# Antibody edits at a sheet and its loops on an anti-sigma factor

The site on this anti-sigma regulatory factor, a Ser/Thr protein kinase from Geodermatophilaceae, mixes charged and nonpolar side chains across several strands and their adjoining loops. A binder has to fit that uneven surface while compensating polar groups for the water they lose. Here the binder is an antibody Fv. All structures and binding outcomes below are computed rather than measured.

Target sequence: MALWQPAPSPSGFRELWCQELHSLAELAKLRARLRASLTGSATVIHPEREHWSERVVLIADELASNALRHGGAPVAAALGHAGSQRLLAVSDSSMEVPPMPAQGRDPGLGGFGLYLVADLSSSHGWYRERGTKTVWAVIDADD

Starting design: VH: QVQLVQSGAEVKKPGASVKVSCKAFGYDFSSYEMHWVRQAPGQGLEWVGWILAGFGDTNYAQKFQGRVTMTRDTSISTAYMELSRLRSDDTAVYYCARMTRIDKSLEIWGQGTMVTVSS VL: DIQMTQSPSSVSASVGDRVTIACRASESISNYLNWYQQRPGKAPQLLIYAASYLESGVPSRFSGSGSGTDFTLTINSLQPEDFATYYCQQSYSNDSTFGGGTKLEIK

The predicted pose of the binder on its target:
């Protein structure tokens, strides 16, 4: 079984915002907030920017839903930036349960999305601190 | 608007306890650590400890172990710091400050609470 | 417990001068080094985070550099409103610590 490696998030990122999540129903609001942060209120968006922003949204959705389904409350999602890079960090209270990609299971049982996150991110990891587990991913703005 | 509003000044005698409050506005209180930092008159900043507002975990500077207790009430978005067995050298302004999750900086500070310990 | 040593403890300088303040950590803190400005009678304010990144609204005459153990804050073209005390702070460990402070006085 291949596990995500424990690692702190890369340094140099500045927090844009953090949002507590109480249920899967709140994922629509999280996605809307992410899109606003990534594209602003622009009426015209380049297709490459749209693809990049949708990658970020997809990764956030997978990390947040995993935390809500398999982690412990409180669950929070944070967005940070460093130049054109974005950092997604999702925290929960299940410190003893590392993020685990699905392996040898039916794809519909959860955890499959962590393979997607690994594929779409430029780097990813997780760490424990201060009573929480944080799972993170960095996404480059590849033009 | 994000802000932290602290309780008013306190005058205490040696041996007493003080409990300072810090009410948060305009952000998700449960998602952040609340740090406490004090400053004696004419002196520098001294870190006292933190509480993780949502989970309630605490971490105290060794100097304050056994005398400080940090708590919170998430229903009113308020953090508390209680310092017991006060001494004259505990006279200081006590600040609360929120630490960011990603860059780990004390971005937002309360206005400070003056605690005076004198006989 | 990570010791933070700030130097000098005070500086007297004229408007327009360049001032450099140093901060040294007793062990590596990567770039988890923050700078704060505190004006008399006021709460500290975040100036620089992650060693070198300016907080929103901070004038570009401020800059930070360094990583590991040795860090500097530089103020180019000192202005009257820069009269204040400056603190470094490490946020690398769970037990955060501040430097002793540097009081900047305008001649």

The prefixes H: and L: mark the antibody's heavy and light chains, and residues without a prefix belong to the target. Numbering is sequential along each chain. Each variant is made from the running best, initially the starting design, and compared with it.

## Contacts along the strands

Q: Would H:I102F be expected to help or hurt the interaction with the target?

A: Hurt, according to the prediction. H:I102, in CDR-H3, rests against F13, E15, A78 and L87, and its backbone hydrogen-bonds to E15. With phenylalanine there, the complex cannot be modelled reliably. A rigid ring may fit poorly in a space that accommodates branched isoleucine, although both are hydrophobic. The edit is dropped.

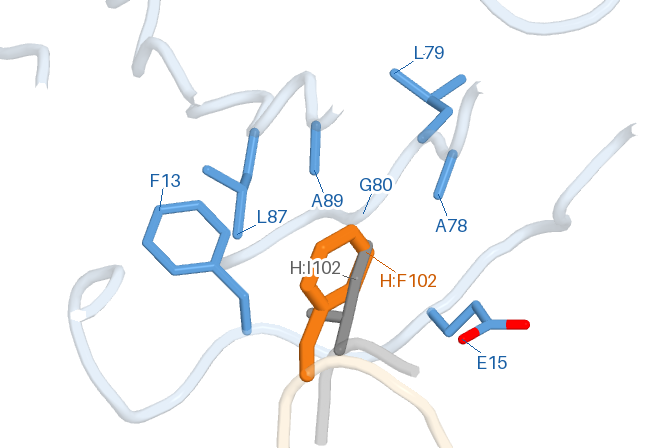
H:I102F, with the old side chain in gray, the new one in orange, and target residues including F13, E15, A78 and L87 in blue. Each close-up shows one of several predicted models, with close polar atoms joined by dashes; some don't hold up in repeat predictions, and the text doesn't count them.

Q: Does L:Y49D leave predicted binding unchanged?

A: No, predicted binding goes down. The framework residue L:Y49 lies against R14, and the aspartate variant has no dependable bound structure. Aspartate could attract arginine in principle, but it probably lacks the reach and broad face that tyrosine offers. Tyrosine stays.

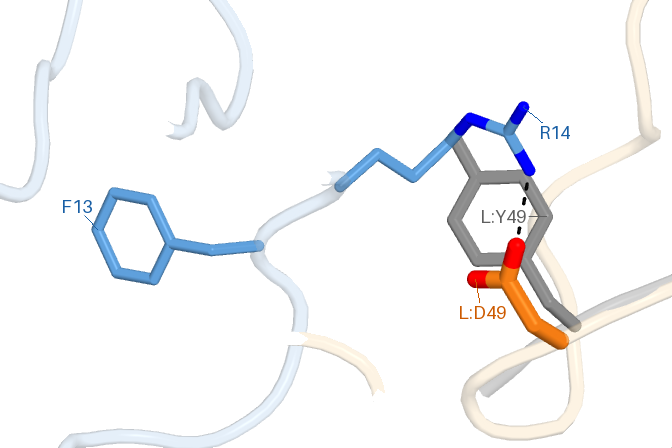
L:Y49D beside the target's F13 and R14.

Q: Up, down, or flat: modelled binding after H:S31Y?

A: Down. H:S31, in CDR-H1, only grazes C18, Q19, E20 and A76. The tyrosine variant's placement is uncertain, so its contacts cannot be read, but the gap may be too narrow for a large ring. The starting design remains the running best.

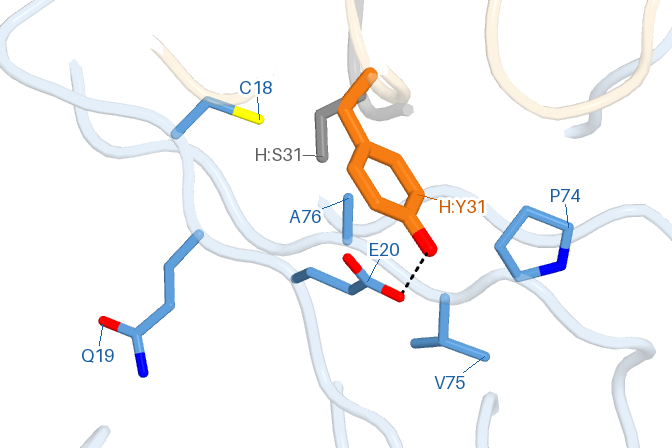
H:S31Y near the target's C18, Q19, E20 and A76.

Q: Is the H:D103K variant predicted to be a stronger binder than the running best?

A: No, weaker. H:D103, in CDR-H3, packs against R14, forms a salt bridge with it and hydrogen-bonds to the backbone of E15. It also sits near E15's negative charge, which might seem to invite a lysine. The variant yields no trustworthy complex, and giving up the salt bridge while placing a positive charge by R14 plausibly outweighs any attraction to E15. Aspartate is retained.

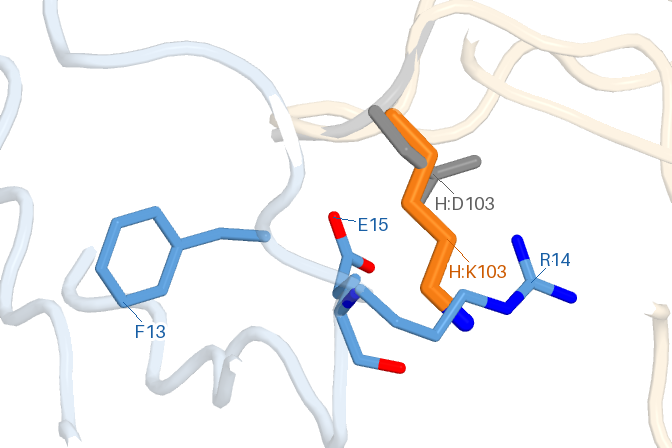
H:D103K laid onto the earlier design's pose, with the target's F13, R14 and E15.

Q: What is the predicted binding consequence of the H:R101Y variant?

A: Essentially unaltered binding. H:R101, in CDR-H3, touches C18 and hydrogen-bonds to S91, while its backbone bonds to E15. Tyrosine preserves these interactions, adds packing against A78 and S91, and hydrogen-bonds to T134. Elsewhere H:S31 gains contact with Q19, but H:W50 parts from R130 and H:F55 from S93. The gains and losses may cancel, and the edit is not carried forward.

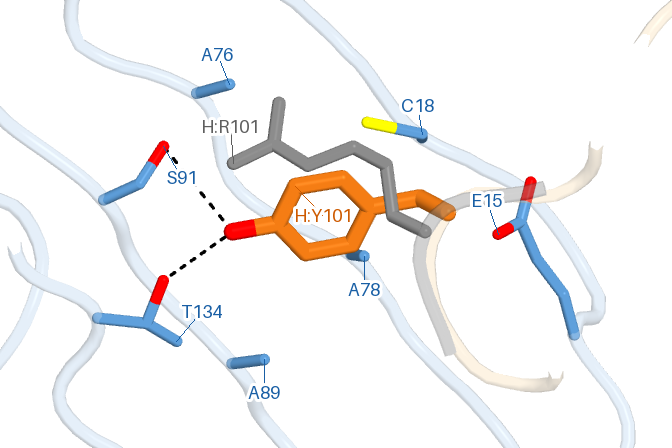
H:R101Y among the target's E15, C18, A78, S91 and T134.

Q: How does predicted affinity respond to H:S31A?

A: Predicted affinity rises sharply. Where serine merely brushes the surface, alanine settles against C18, Q19 and E20. Farther away, H:E33 stops packing on R130, and H:K104 no longer sits near that arginine's like charge. Together with the tyrosine result, this suggests a close-fitting spot that suits a small side chain with no hydroxyl to strip of water. The variant becomes the running best.

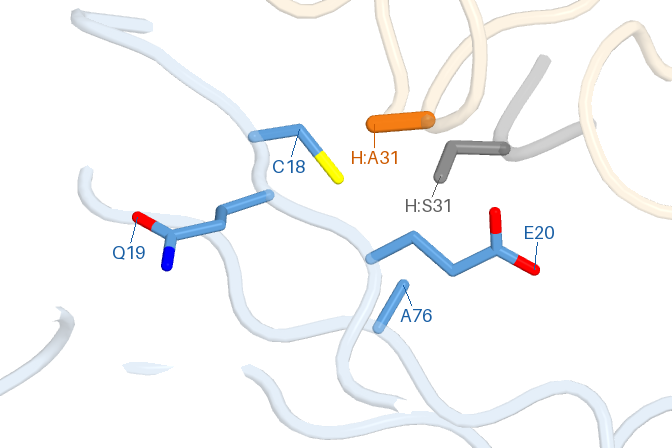
H:S31A facing the target's C18, Q19, E20 and A76.

## Around the target's R14 and R130

Q: Would L:Y49G help or hurt the modelled interaction?

A: Hurt, and badly. Glycine removes the ring that lies against R14, and no convincing bound arrangement emerges. Since aspartate also fares worse than tyrosine, the likely common cause is the lost aromatic surface. The running best keeps L:Y49.

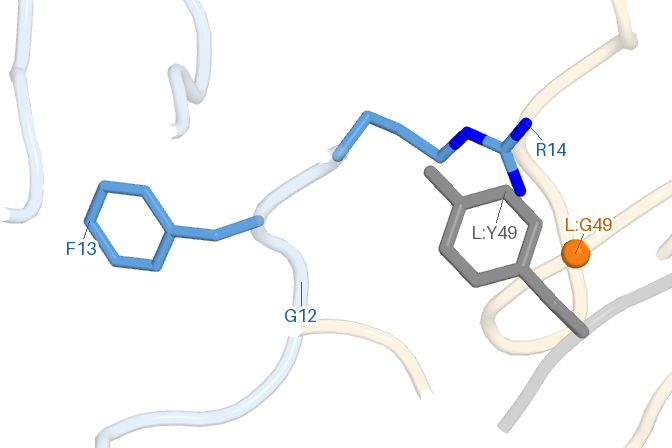
L:Y49G with the target's G12, F13 and R14.

Q: Does H:E33F leave computed binding unchanged?

A: No, computed binding goes up. H:E33, in CDR-H1, forms a salt bridge with R130, which sits in a target loop. Phenylalanine replaces the bridge with packing, and H:M99 also comes against R130, though H:Y32 loses its packing on E15. Arginine's flat charged group pairs well with aromatic rings, and such contact may be worth more here than an ion pair competing with water. H:E33F joins H:S31A in the running best.

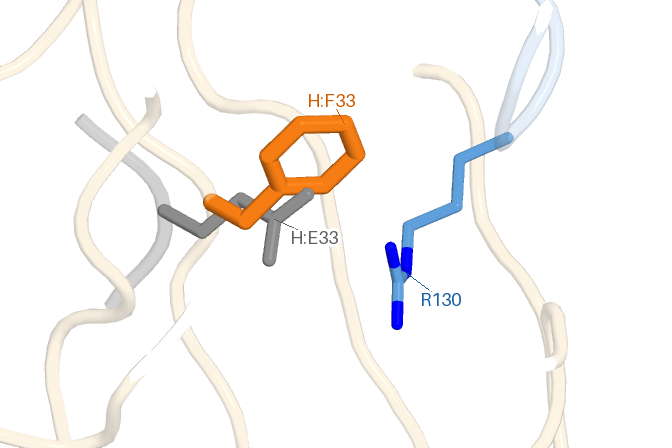
H:E33F next to the target's R130.

Q: Up, down, or flat: predicted binding after H:D103Y?

A: Far down. Aspartate pairs with R14 and hydrogen-bonds to the E15 backbone, whereas the tyrosine variant cannot be placed on the target with any certainty. Trading an acid for a ring evidently does not suit every arginine. This position seems to need the negative charge, a compact shape, or both. The edit is discarded.

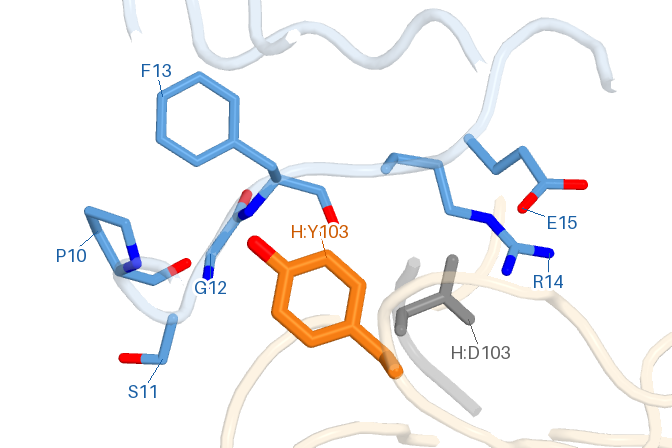
H:D103Y laid onto the earlier design's pose, alongside the target's P10 through E15.

Q: Is the H:E107Y variant expected to bind more strongly than the running best?

A: No, much more weakly. H:E107, in CDR-H3, both packs against R14 and forms a salt bridge with it. Tyrosine keeps only the packing. Meanwhile H:Y32 regains its packing on E15, and H:M99 loses touch with R130. Because contact with R14 survives, the missing charge is the likeliest explanation. Glutamate stays.

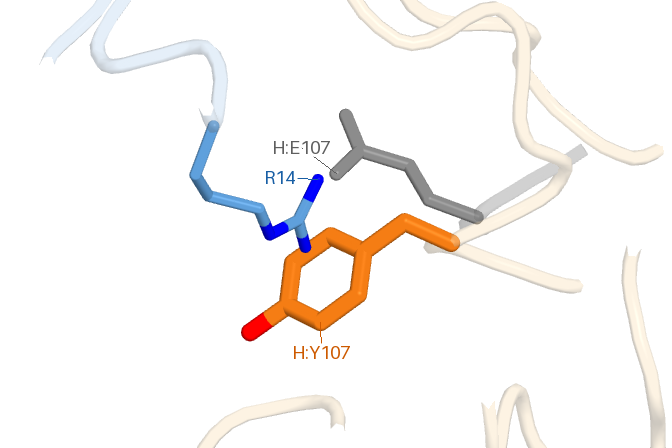
H:E107Y beside the target's R14.

Q: In brief, what does L:N94D mean for modelled binding?

A: Enhanced binding is predicted. In the running best, L:N94 of CDR-L3 rests against R130. Aspartate keeps that contact and adds a hydrogen bond to the R130 backbone. A carboxylate is a strong hydrogen-bond acceptor, which may account for the gain. Its charge could also suit the nearby arginine, although no salt bridge appears. The edit is carried forward.

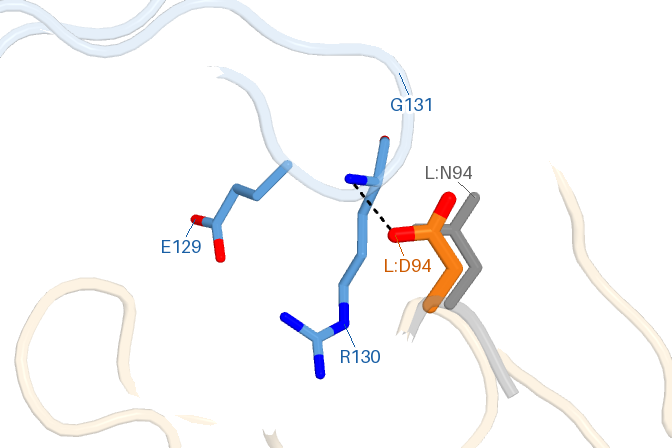
L:N94D at the target loop containing E129, R130 and G131.

Q: What happens to predicted affinity with H:F33N?

A: Predicted affinity falls steeply. H:F33 lies against R130, but asparagine makes no lasting contact with the target. H:M99 also leaves R130, while H:D28 and H:S30 lose their packing on Q19 and E20, respectively, and H:D103 comes near the like charge of E15. A new hydrogen bond from H:N59 to R130 and contact between H:F55 and A73 apparently fail to compensate. Asparagine offers neither glutamate's charge nor phenylalanine's surface, which may explain the drop. H:F33 is kept.

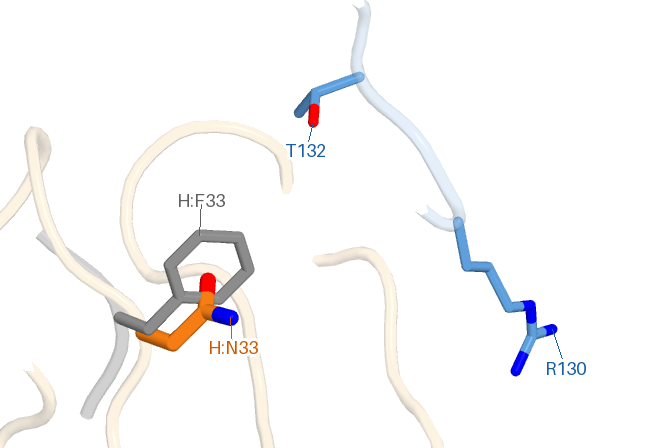
H:F33N with the target's R130 and T132.

Q: Would L:D94G help or hurt the predicted interaction?

A: Hurt, by a wide margin. Glycine gives up both the packing on R130 and the hydrogen bond to its backbone. H:F33 and H:M99 lose their hold on R130 too, and H:D28 parts from Q19, while H:N59 now touches and hydrogen-bonds to R130. This suggests that L:D94 helps hold the arginine where the heavy chain's nonpolar side chains can meet it. The running best is unchanged.

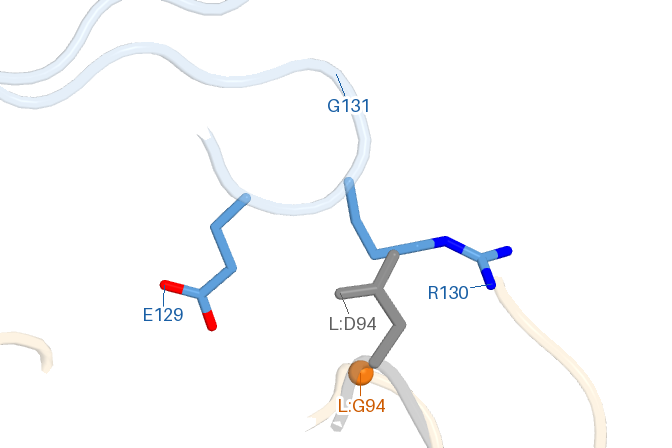
L:D94G near the target's E129, R130 and G131.

## CDR-H3 against the target's F13 to E15

Q: With H:S31A + H:E33F + L:N94D in place, does H:I102F leave predicted binding unchanged?

A: No, it goes down a long way. Isoleucine now nestles among F13, E15, A78, L79 and L87, still with its backbone bonded to E15. As in the starting design, phenylalanine leaves the binding geometry unresolved. A loss in both backgrounds points to a local problem of shape. Isoleucine remains.

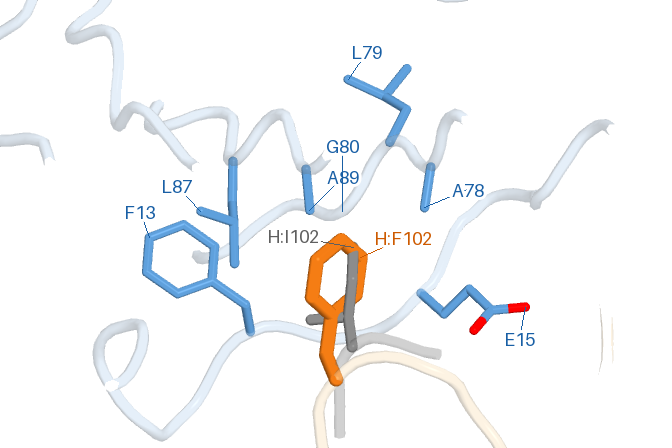
H:I102F among the target's F13, E15, A78, L79 and L87.

Q: Up, down, or flat: computed binding after H:D103N?

A: Down, substantially. Asparagine is nearly the size of aspartate but is neutral. It loses the salt bridge and packing with R14, and hydrogen-bonds to the backbone of F13 instead of E15. H:K104 also loses its hydrogen bond and packing with Y127, and H:M99 separates from R130. Lysine, tyrosine and asparagine all fall short here, so the negative charge is probably what matters. The edit is not kept.

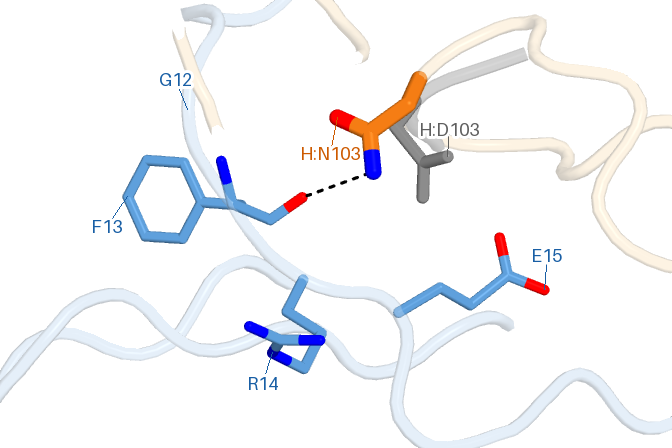
H:D103N beside the target's G12, F13, R14 and E15.

## The interface as a whole

The best design overall carries H:S31A + H:E33F + L:N94D. It is predicted to bind far better than the starting design, and its interface is modelled with confidence.

Final design: VH: QVQLVQSGAEVKKPGASVKVSCKAFGYDFSAYFMHWVRQAPGQGLEWVGWILAGFGDTNYAQKFQGRVTMTRDTSISTAYMELSRLRSDDTAVYYCARMTRIDKSLEIWGQGTMVTVSS VL: DIQMTQSPSSVSASVGDRVTIACRASESISNYLNWYQQRPGKAPQLLIYAASYLESGVPSRFSGSGSGTDFTLTINSLQPEDFATYYCQQSYSDDSTFGGGTKLEIK

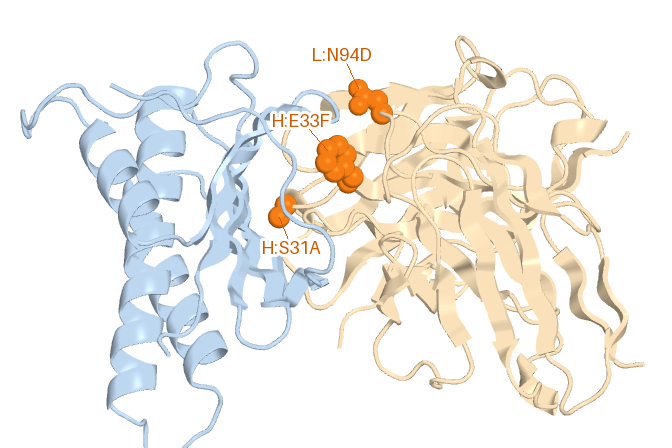
The whole final complex, with the target in pale blue, the binder in pale orange and the side chains that differ from the start as orange spheres.

Along the strands, the predictions favor nonpolar side chains of the appropriate size: alanine at H:31 against C18 to E20, and isoleucine at H:102 against the patch around F13, A78 and L87. H:101 is more tolerant, with arginine and tyrosine faring about equally.

Around R14, they favor negative charges at H:103 and H:107, backed by the ring of L:Y49. Around R130, they favor an aromatic face at H:33 and an aspartate at L:94 that bonds to the target's backbone.

The changes to avoid, on these predictions, are bulky rings at H:31 or H:102, loss of either CDR-H3 acid that pairs with R14, and small replacements that strip away the packing at L:49, H:33 or L:94.